# A helical minibinder against a DUF6593 protein, swap by swap

The starting design was a 76-residue minibinder with three helices, set against a DUF6593 domain-containing protein from Agaricomycetes. All structures and binding effects described here were computed, not measured.

Target sequence: MSSGNIVLRFQYPPSGSNSDIRTFRVYHVIGDSSDVAELYRFYHPLTGLSSGVTTFQRRNLTTNVWDSAGQIDWTSNSNATVTFGIDDVNIRDLRRAKKSSSKSRRFKAGGSEYKWKIAENNIDLFCVDSRGRTVATWAQSELTLCVVPSAEAILDHLVVTCLLHLWIRQLGRW

Starting design: GPETPEEAYERALREYREAFQRAKREAERERRAAGEDPDDDGSDTYRANQNPEVQAAWVRFWQAQLALIQWRRQQQ

Predicted structure:
């Protein structure tokens, strides 16, 4: 059984300009090999509207069955309700800020609170647990989300919140 | 000759970094002029990221990165 970090590469479709980053695939990169395992599929229909539904599926690597893992129901380009399985949570509660000047965006998962932060280079992101320990990092140059093994239980939340932050940053906000 | 996707990416990244640093220095000057906490550089970063020039540069950088990644895939 692997004891290393979970390395997730985001792969966007080979479209021209104006690709919507809410449509993408997530691959688990296997350490010492070129083999990758597709774990997530996100799909957002190209309608020209700011509202719409991003769906996401997760692959069970034991059974190779794709499960509907949830959706993001956008009422505007920056407001949405996320469904994780049967649980709904508004994007506001997945990106909570203590005060306007905060670089932190907080969410709850697995009975704990986590915080995403913008790294000092103002490009990369990282996520810390309630004790301030890093559980995930986003490397923009590699389009890669790296997750510590102890945070595997909240992987859906980490992938979805990472996407939400990347989307809001693409709108020119945090 | 025409700019390569790699050169466009590096230019967009450089332009983003420069825009952010200019906006951060401006935010620092405004904080100090207002007599605010001299050690609150988190506020400077937040204010810099609200700057329209920084926001536009981020979008161009993101677009250049995606274009470079797509170009590299076509080379394989």

The binder's third helix lay along the target, with Trp58 against target Ile123 and Arg169, Trp62 among target Tyr12, Ile21, Gln140, Leu143 and Gln170, and Leu66 on target Tyr12. The first helix reached target Asn122 and Ile123, and the second met the target loop from Ser100 to Lys103.

## Trial 1: Ser43Val

Ser43Val was predicted to bind about as well as the starting design, which remained the current lead. In the second helix, the serine had only grazed target Ser101, and valine made no lasting contact. There was apparently little here to lose.

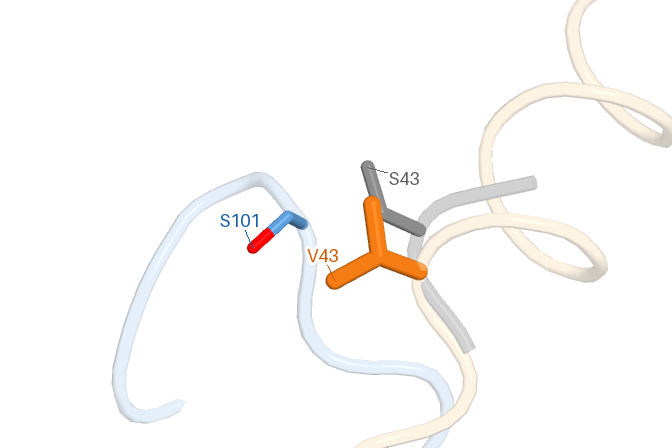
Ser43Val beside target Ser101, with the old side chain in gray, the new one in orange and target residues in blue. Each close-up shows one of several predicted models, with close polar atoms joined by dashes; the text follows the consensus of the predictions, so the two can differ.

## Trial 2: Leu66Ala

Leu66Ala seemed to diminish predicted affinity sharply and was dropped. Leucine had rested against the ring of target Tyr12, and with alanine the binder could not be placed reliably. A lone methyl group probably fell short of that ring.

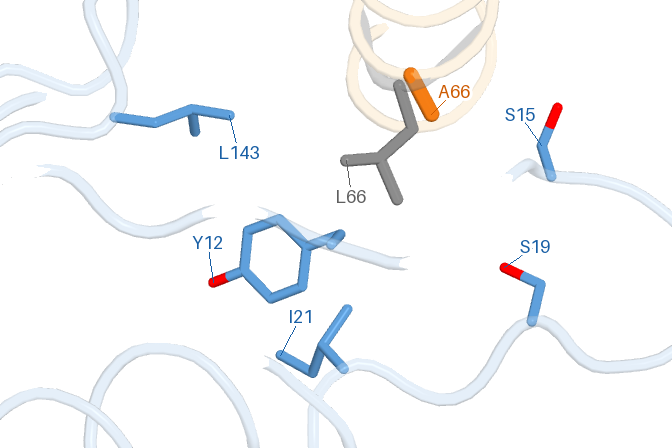
Leu66Ala among target Tyr12, Ser15, Ile21 and Leu143.

## Trial 3: Trp62Leu

Of the current lead and the Trp62Leu variant, the lead was by far the better predicted binder. This third-helix tryptophan had spanned target Tyr12, Ile21, Gln140, Leu143 and Gln170, also hydrogen-bonding to the last. The variant had no dependable binding position, suggesting that leucine was too small to replace the broad indole ring.

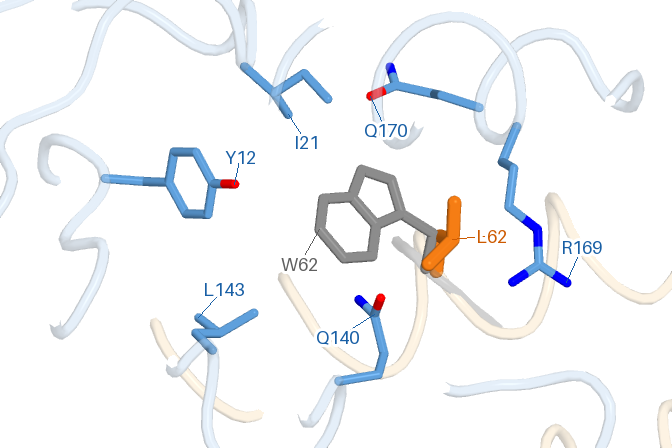
Trp62Leu with target Tyr12, Ile21, Gln140, Leu143 and Gln170.

## Trial 4: Tyr46Val

For predicted binding, Tyr46Val was beneficial, and the variant became the current lead. From the second helix, tyrosine had leaned on target Ser100 and Ser101 and hydrogen-bonded to the Ser100 backbone. Valine gave up that bond and settled against Ser101 and Lys103. A compact side chain may have fitted this loop more comfortably.

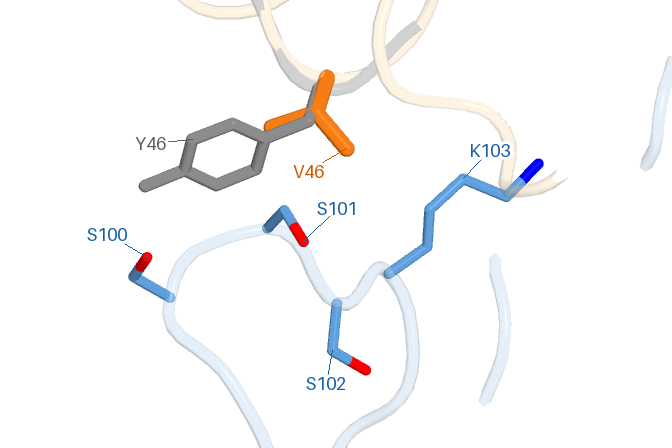
Tyr46Val beside the target loop from Ser100 to Lys103.

## Trial 5: Leu66Ile

The Leu66Ile variant showed a loss in predicted binding and was set aside. Isoleucine still touched target Tyr12, but hydrogen bonds disappeared between binder Trp62 and target Gln170, and between binder Arg73 and the Tyr12 backbone. Branching closer to the backbone may have altered how the helix sat.

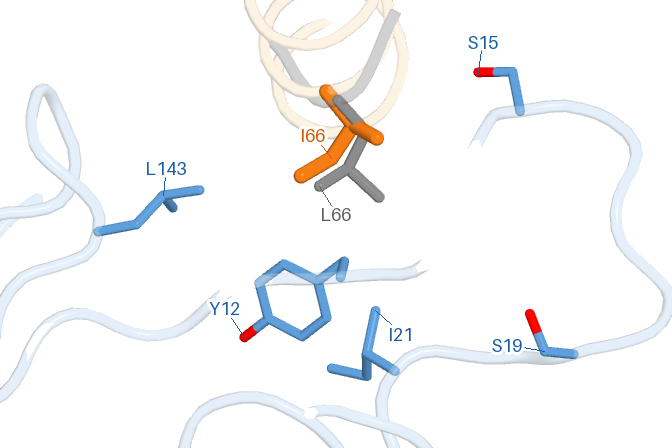
Leu66Ile near target Tyr12, Ser15, Ile21 and Leu143.

## Trial 6: Arg73Met

Arg73Met appeared to leave predicted affinity intact, and the lead was unchanged. Late in the third helix, arginine had lain against target Gln11 and Pro14 and hydrogen-bonded to the Tyr12 backbone. Methionine merely brushed these residues, so the arginine's contacts seemed to bring little net benefit.

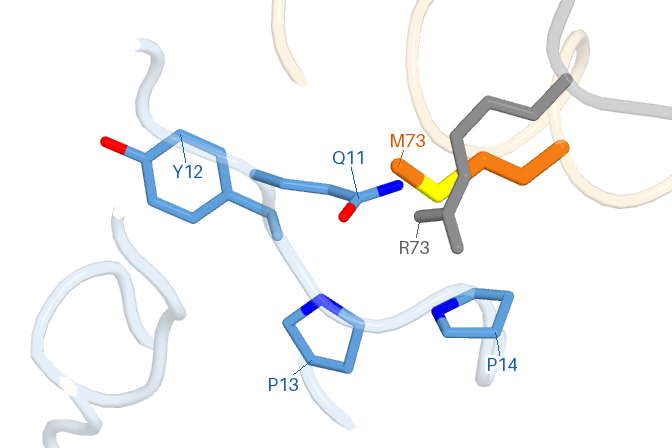
Arg73Met alongside target Gln11, Tyr12 and Pro14.

## Trial 7: Trp58Leu

Between Trp58Leu and the current lead, the predictions strongly favored the lead. The tryptophan had covered target Ile123, Gln140 and Arg169 and donated a hydrogen bond to the Arg169 backbone. With leucine, no convincing complex emerged. Being nonpolar was seemingly not enough without the ring's reach.

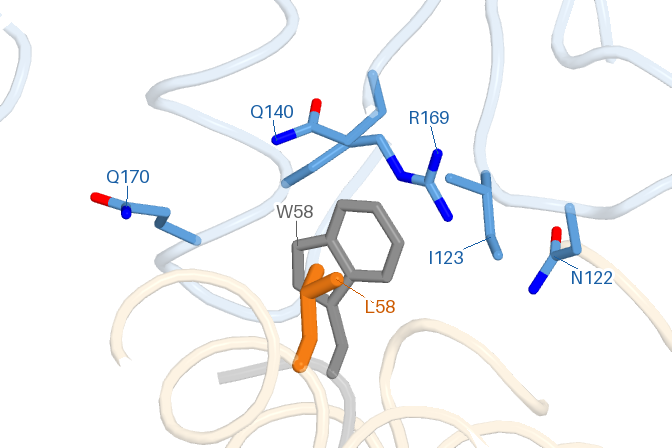
Trp58Leu facing target Ile123, Gln140 and Arg169.

## Trial 8: Arg73Thr

Arg73Thr was neutral for predicted binding and was not carried forward. The short threonine kept none of arginine's contacts with target Gln11, Tyr12 and Pro14. As with methionine, this suggested that the position added little to the interface.

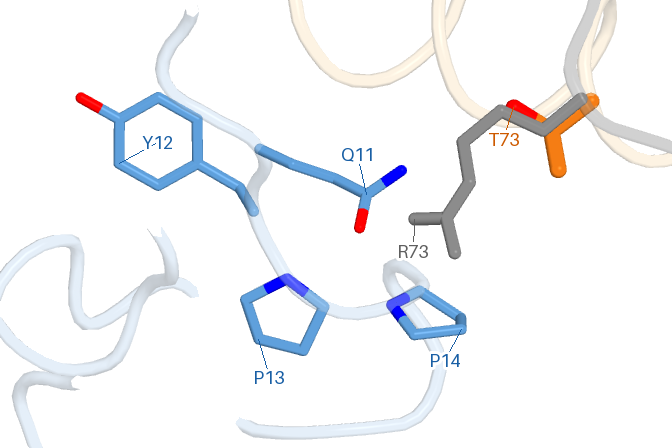
Arg73Thr near target Gln11, Tyr12 and Pro14.

## Trial 9: Gln65Asn

Gln65Asn brought a gain in predicted binding and joined Val46 in the current lead. Midway along the third helix, glutamine had rested on target Gln140, hydrogen-bonding to its side chain and backbone. Asparagine, one carbon shorter, kept the backbone bond and lay against target Ser141.

Elsewhere, binder Gln55 moved its hydrogen bond from the backbone of target Gly172 to that of Leu171, while binder Trp58 and Trp62 lost theirs to target Arg169 and Gln170. Binder Arg73 came close to target Arg9, another positive charge. The shorter amide may have let the helix settle better, but the contacts alone did not explain the gain.

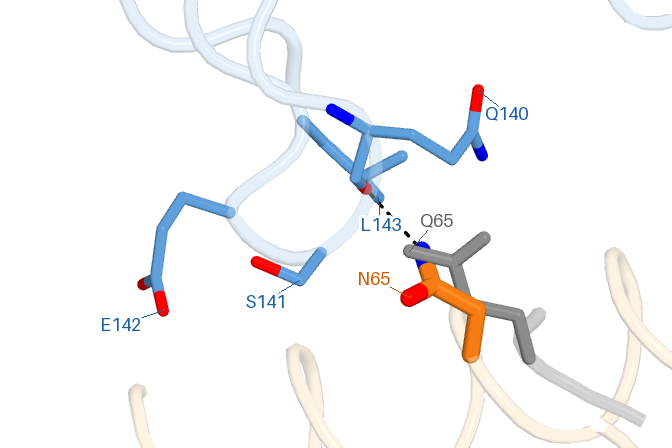
Gln65Asn with target Gln140 and Ser141.

## Trial 10: Ile69Trp

Ile69Trp seemed to weaken predicted affinity and was rejected. Isoleucine had sat on target Leu143. Tryptophan kept that contact, reached Glu142 and hydrogen-bonded to the Ser141 backbone. However, binder Asn65 left target Ser141, and binder Gln55 and Gln70 lost hydrogen bonds to the backbones of target Leu171 and Tyr12. The bulky ring probably won its contacts at the expense of the rest of the helix.

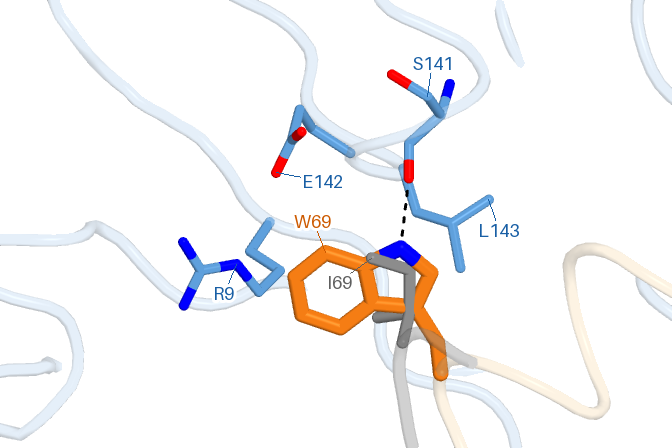
Ile69Trp against target Ser141, Glu142 and Leu143.

## Trial 11: Gln70Asn

Neither Gln70Asn nor the current lead was clearly the better predicted binder, so glutamine stayed. It had lain on target Pro14 and hydrogen-bonded to the backbones of Tyr12, Pro13 and Ser15. Asparagine bonded to target Gln11 instead, and binder Arg73 also gained a bond to Gln11. The new polar contacts may have offset the old.

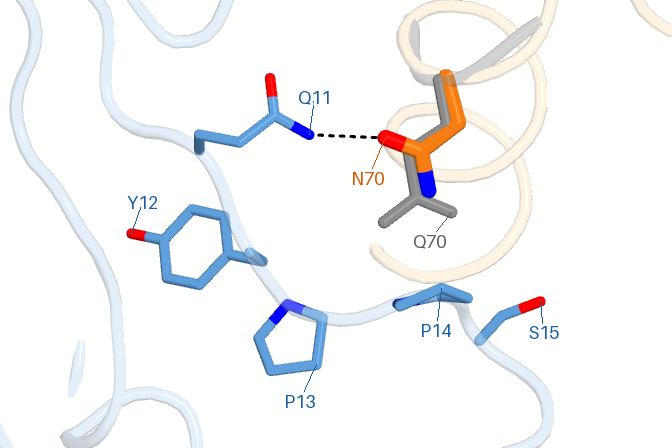
Gln70Asn beside the target stretch from Gln11 to Ser15.

## Trial 12: Trp58Glu

In predicted binding, Trp58Glu was severely detrimental, and it was discarded. Glutamate might in principle have paired with target Arg169, but the variant found no reliable placement. A small charged group was probably a poor substitute for a ring covering Ile123, Gln140 and Arg169.

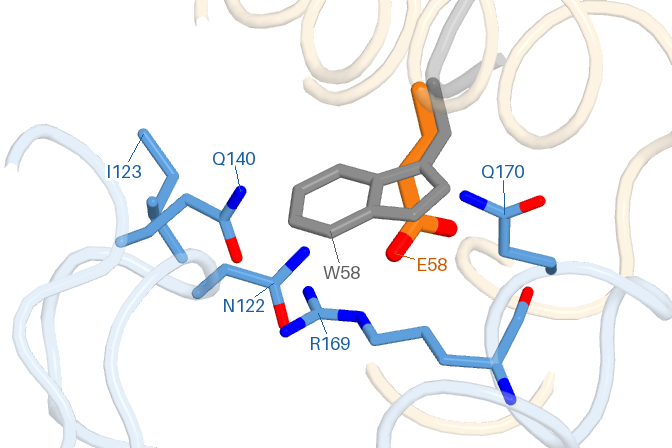
Trp58Glu, laid onto the earlier design's pose, near target Ile123, Gln140 and Arg169.

## Trial 13: Leu66Phe

The Leu66Phe variant suffered a large loss in predicted binding, so leucine was retained. Phenylalanine still met target Tyr12, but distant contacts shifted. Binder Tyr16 lost a hydrogen bond to target Arg169, binder Trp58 left target Gln140 while regaining its bond to the Arg169 backbone, and binder Gln55 switched back to target Gly172. Together with alanine and isoleucine, this suggested a site particular about both size and shape.

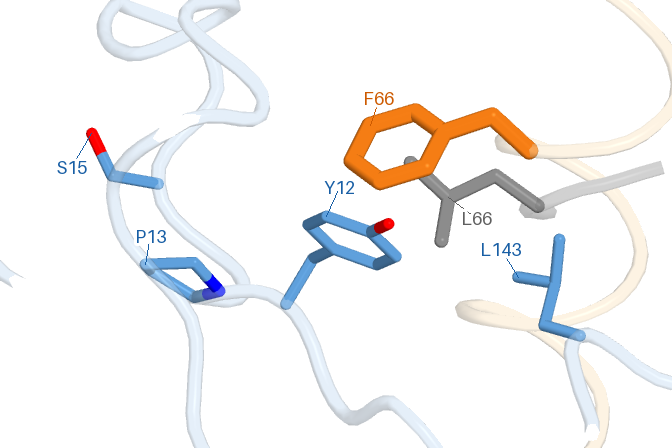
Leu66Phe among target Tyr12, Pro13, Ser15 and Leu143.

## Trial 14: Tyr16Leu

Tyr16Leu appeared to reduce predicted affinity and was not kept. From the first helix, tyrosine had touched target Ile123 and hydrogen-bonded to Asn122 and Arg169. Leucine preserved only the Ile123 contact, probably for want of a hydroxyl. Binder Asn49 picked up a bond to Arg169, but binder Trp58, Trp62 and Asn65 lost contact with target Gln140, Leu166 and Ser141, respectively.

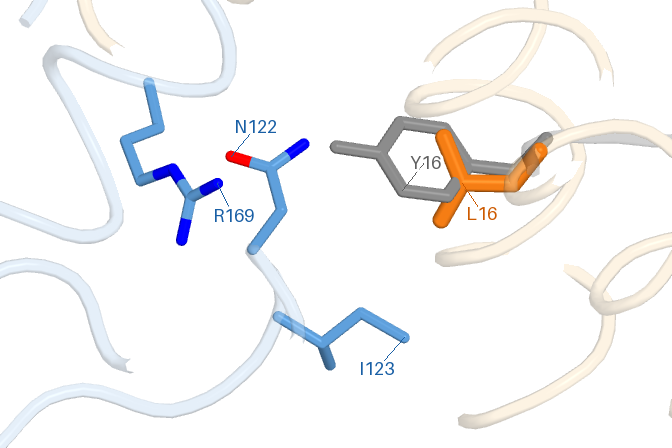
Tyr16Leu with target Asn122, Ile123 and Arg169.

## Trial 15: Trp58Phe

Compared with Trp58Phe, the current lead was much the better predicted binder and stayed in place. Phenylalanine held on to target Arg169 but not Ile123 or Gln140. Binder Val46 also left target Ser101, and binder Gln55 lost its bond to target Leu171. Even an aromatic replacement seemed to lack the breadth of tryptophan's fused rings.

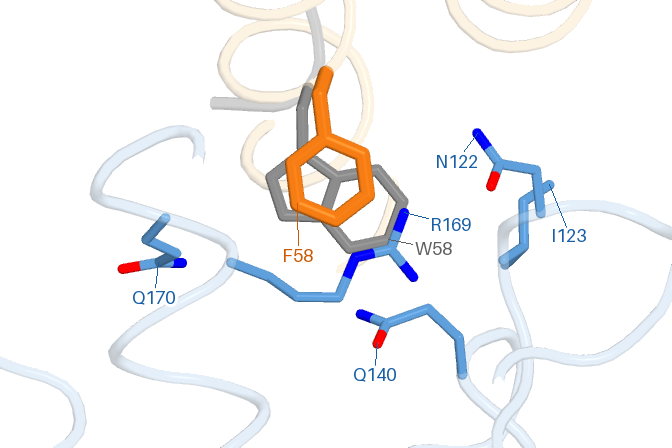
Trp58Phe facing target Ile123, Gln140 and Arg169.

## Trial 16: Arg73Gln

Arg73Gln was beneficial for predicted binding and was carried into the current lead. The arginine had by now been lying against target Arg9. Glutamine made no persistent contact, and binder Asn65 lost its contact with target Ser141, so the gain plausibly came from relieving charge repulsion. Methionine and threonine had also removed the charge, without benefit, but they were tried before the two arginines drew close.

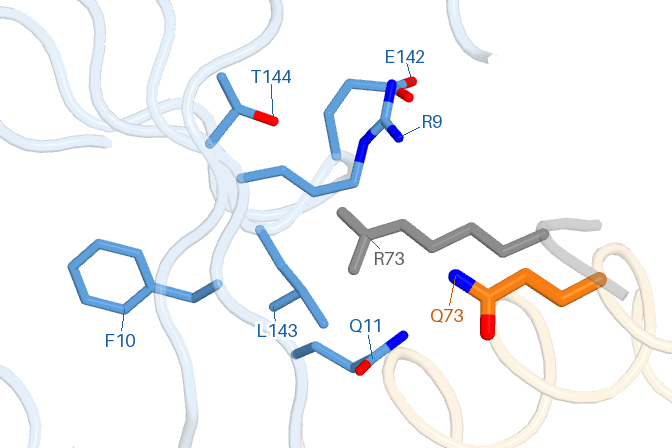
Arg73Gln near target Arg9, Gln11 and Glu142.

## Trial 17: Leu66Ile

Tried on the updated lead, Leu66Ile again produced a loss in predicted binding and was dropped. Leucine had touched target Tyr12 and Ser15, whereas isoleucine reached only Tyr12, and binder Val46 came away from target Lys103. The preference for leucine's shape thus appeared to hold in both backgrounds.

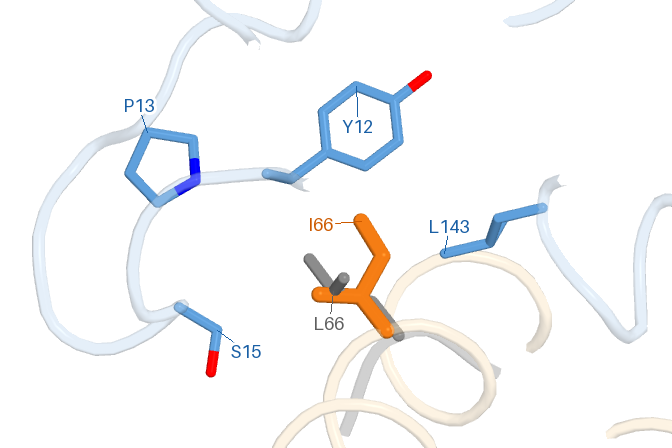
Leu66Ile beside target Tyr12 and Ser15.

## The resulting design

The best design combined Tyr46Val, Gln65Asn and Arg73Gln. It was predicted to bind far better than the starting design, with a confidently modelled interface.

Final design: GPETPEEAYERALREYREAFQRAKREAERERRAAGEDPDDDGSDTVRANQNPEVQAAWVRFWQANLALIQWRQQQQ

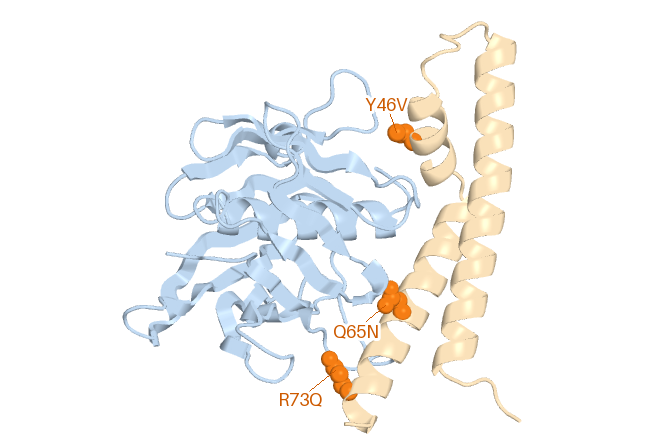
The whole final complex, with the target in pale blue, the binder in pale orange and the side chains that differ from the start as orange spheres.

## What this target wants from a binder

The predictions favored an interface carried by the binder's third helix: tryptophan at 58 over target Ile123, Gln140 and Arg169, tryptophan at 62 between target Tyr12 and Gln170, and leucine at 66 against target Tyr12. Every replacement tried at these positions lowered predicted binding.

Around that core, they favored a tyrosine at binder position 16 to hydrogen-bond with target Asn122 and Arg169, a compact valine at 46 against target Ser101 and Lys103, a short amide at 65 beside target Gln140, and isoleucine at 69 on target Leu143. Position 70 accepted either amide, and 43 either serine or valine.

The predictions argued against shrinking the tryptophans, reshaping Leu66, adding bulk at 69, and keeping a positive charge at 73 when it lay near target Arg9. Overall fit seemed to matter more than extra local contacts, since each retained swap made its side chain smaller.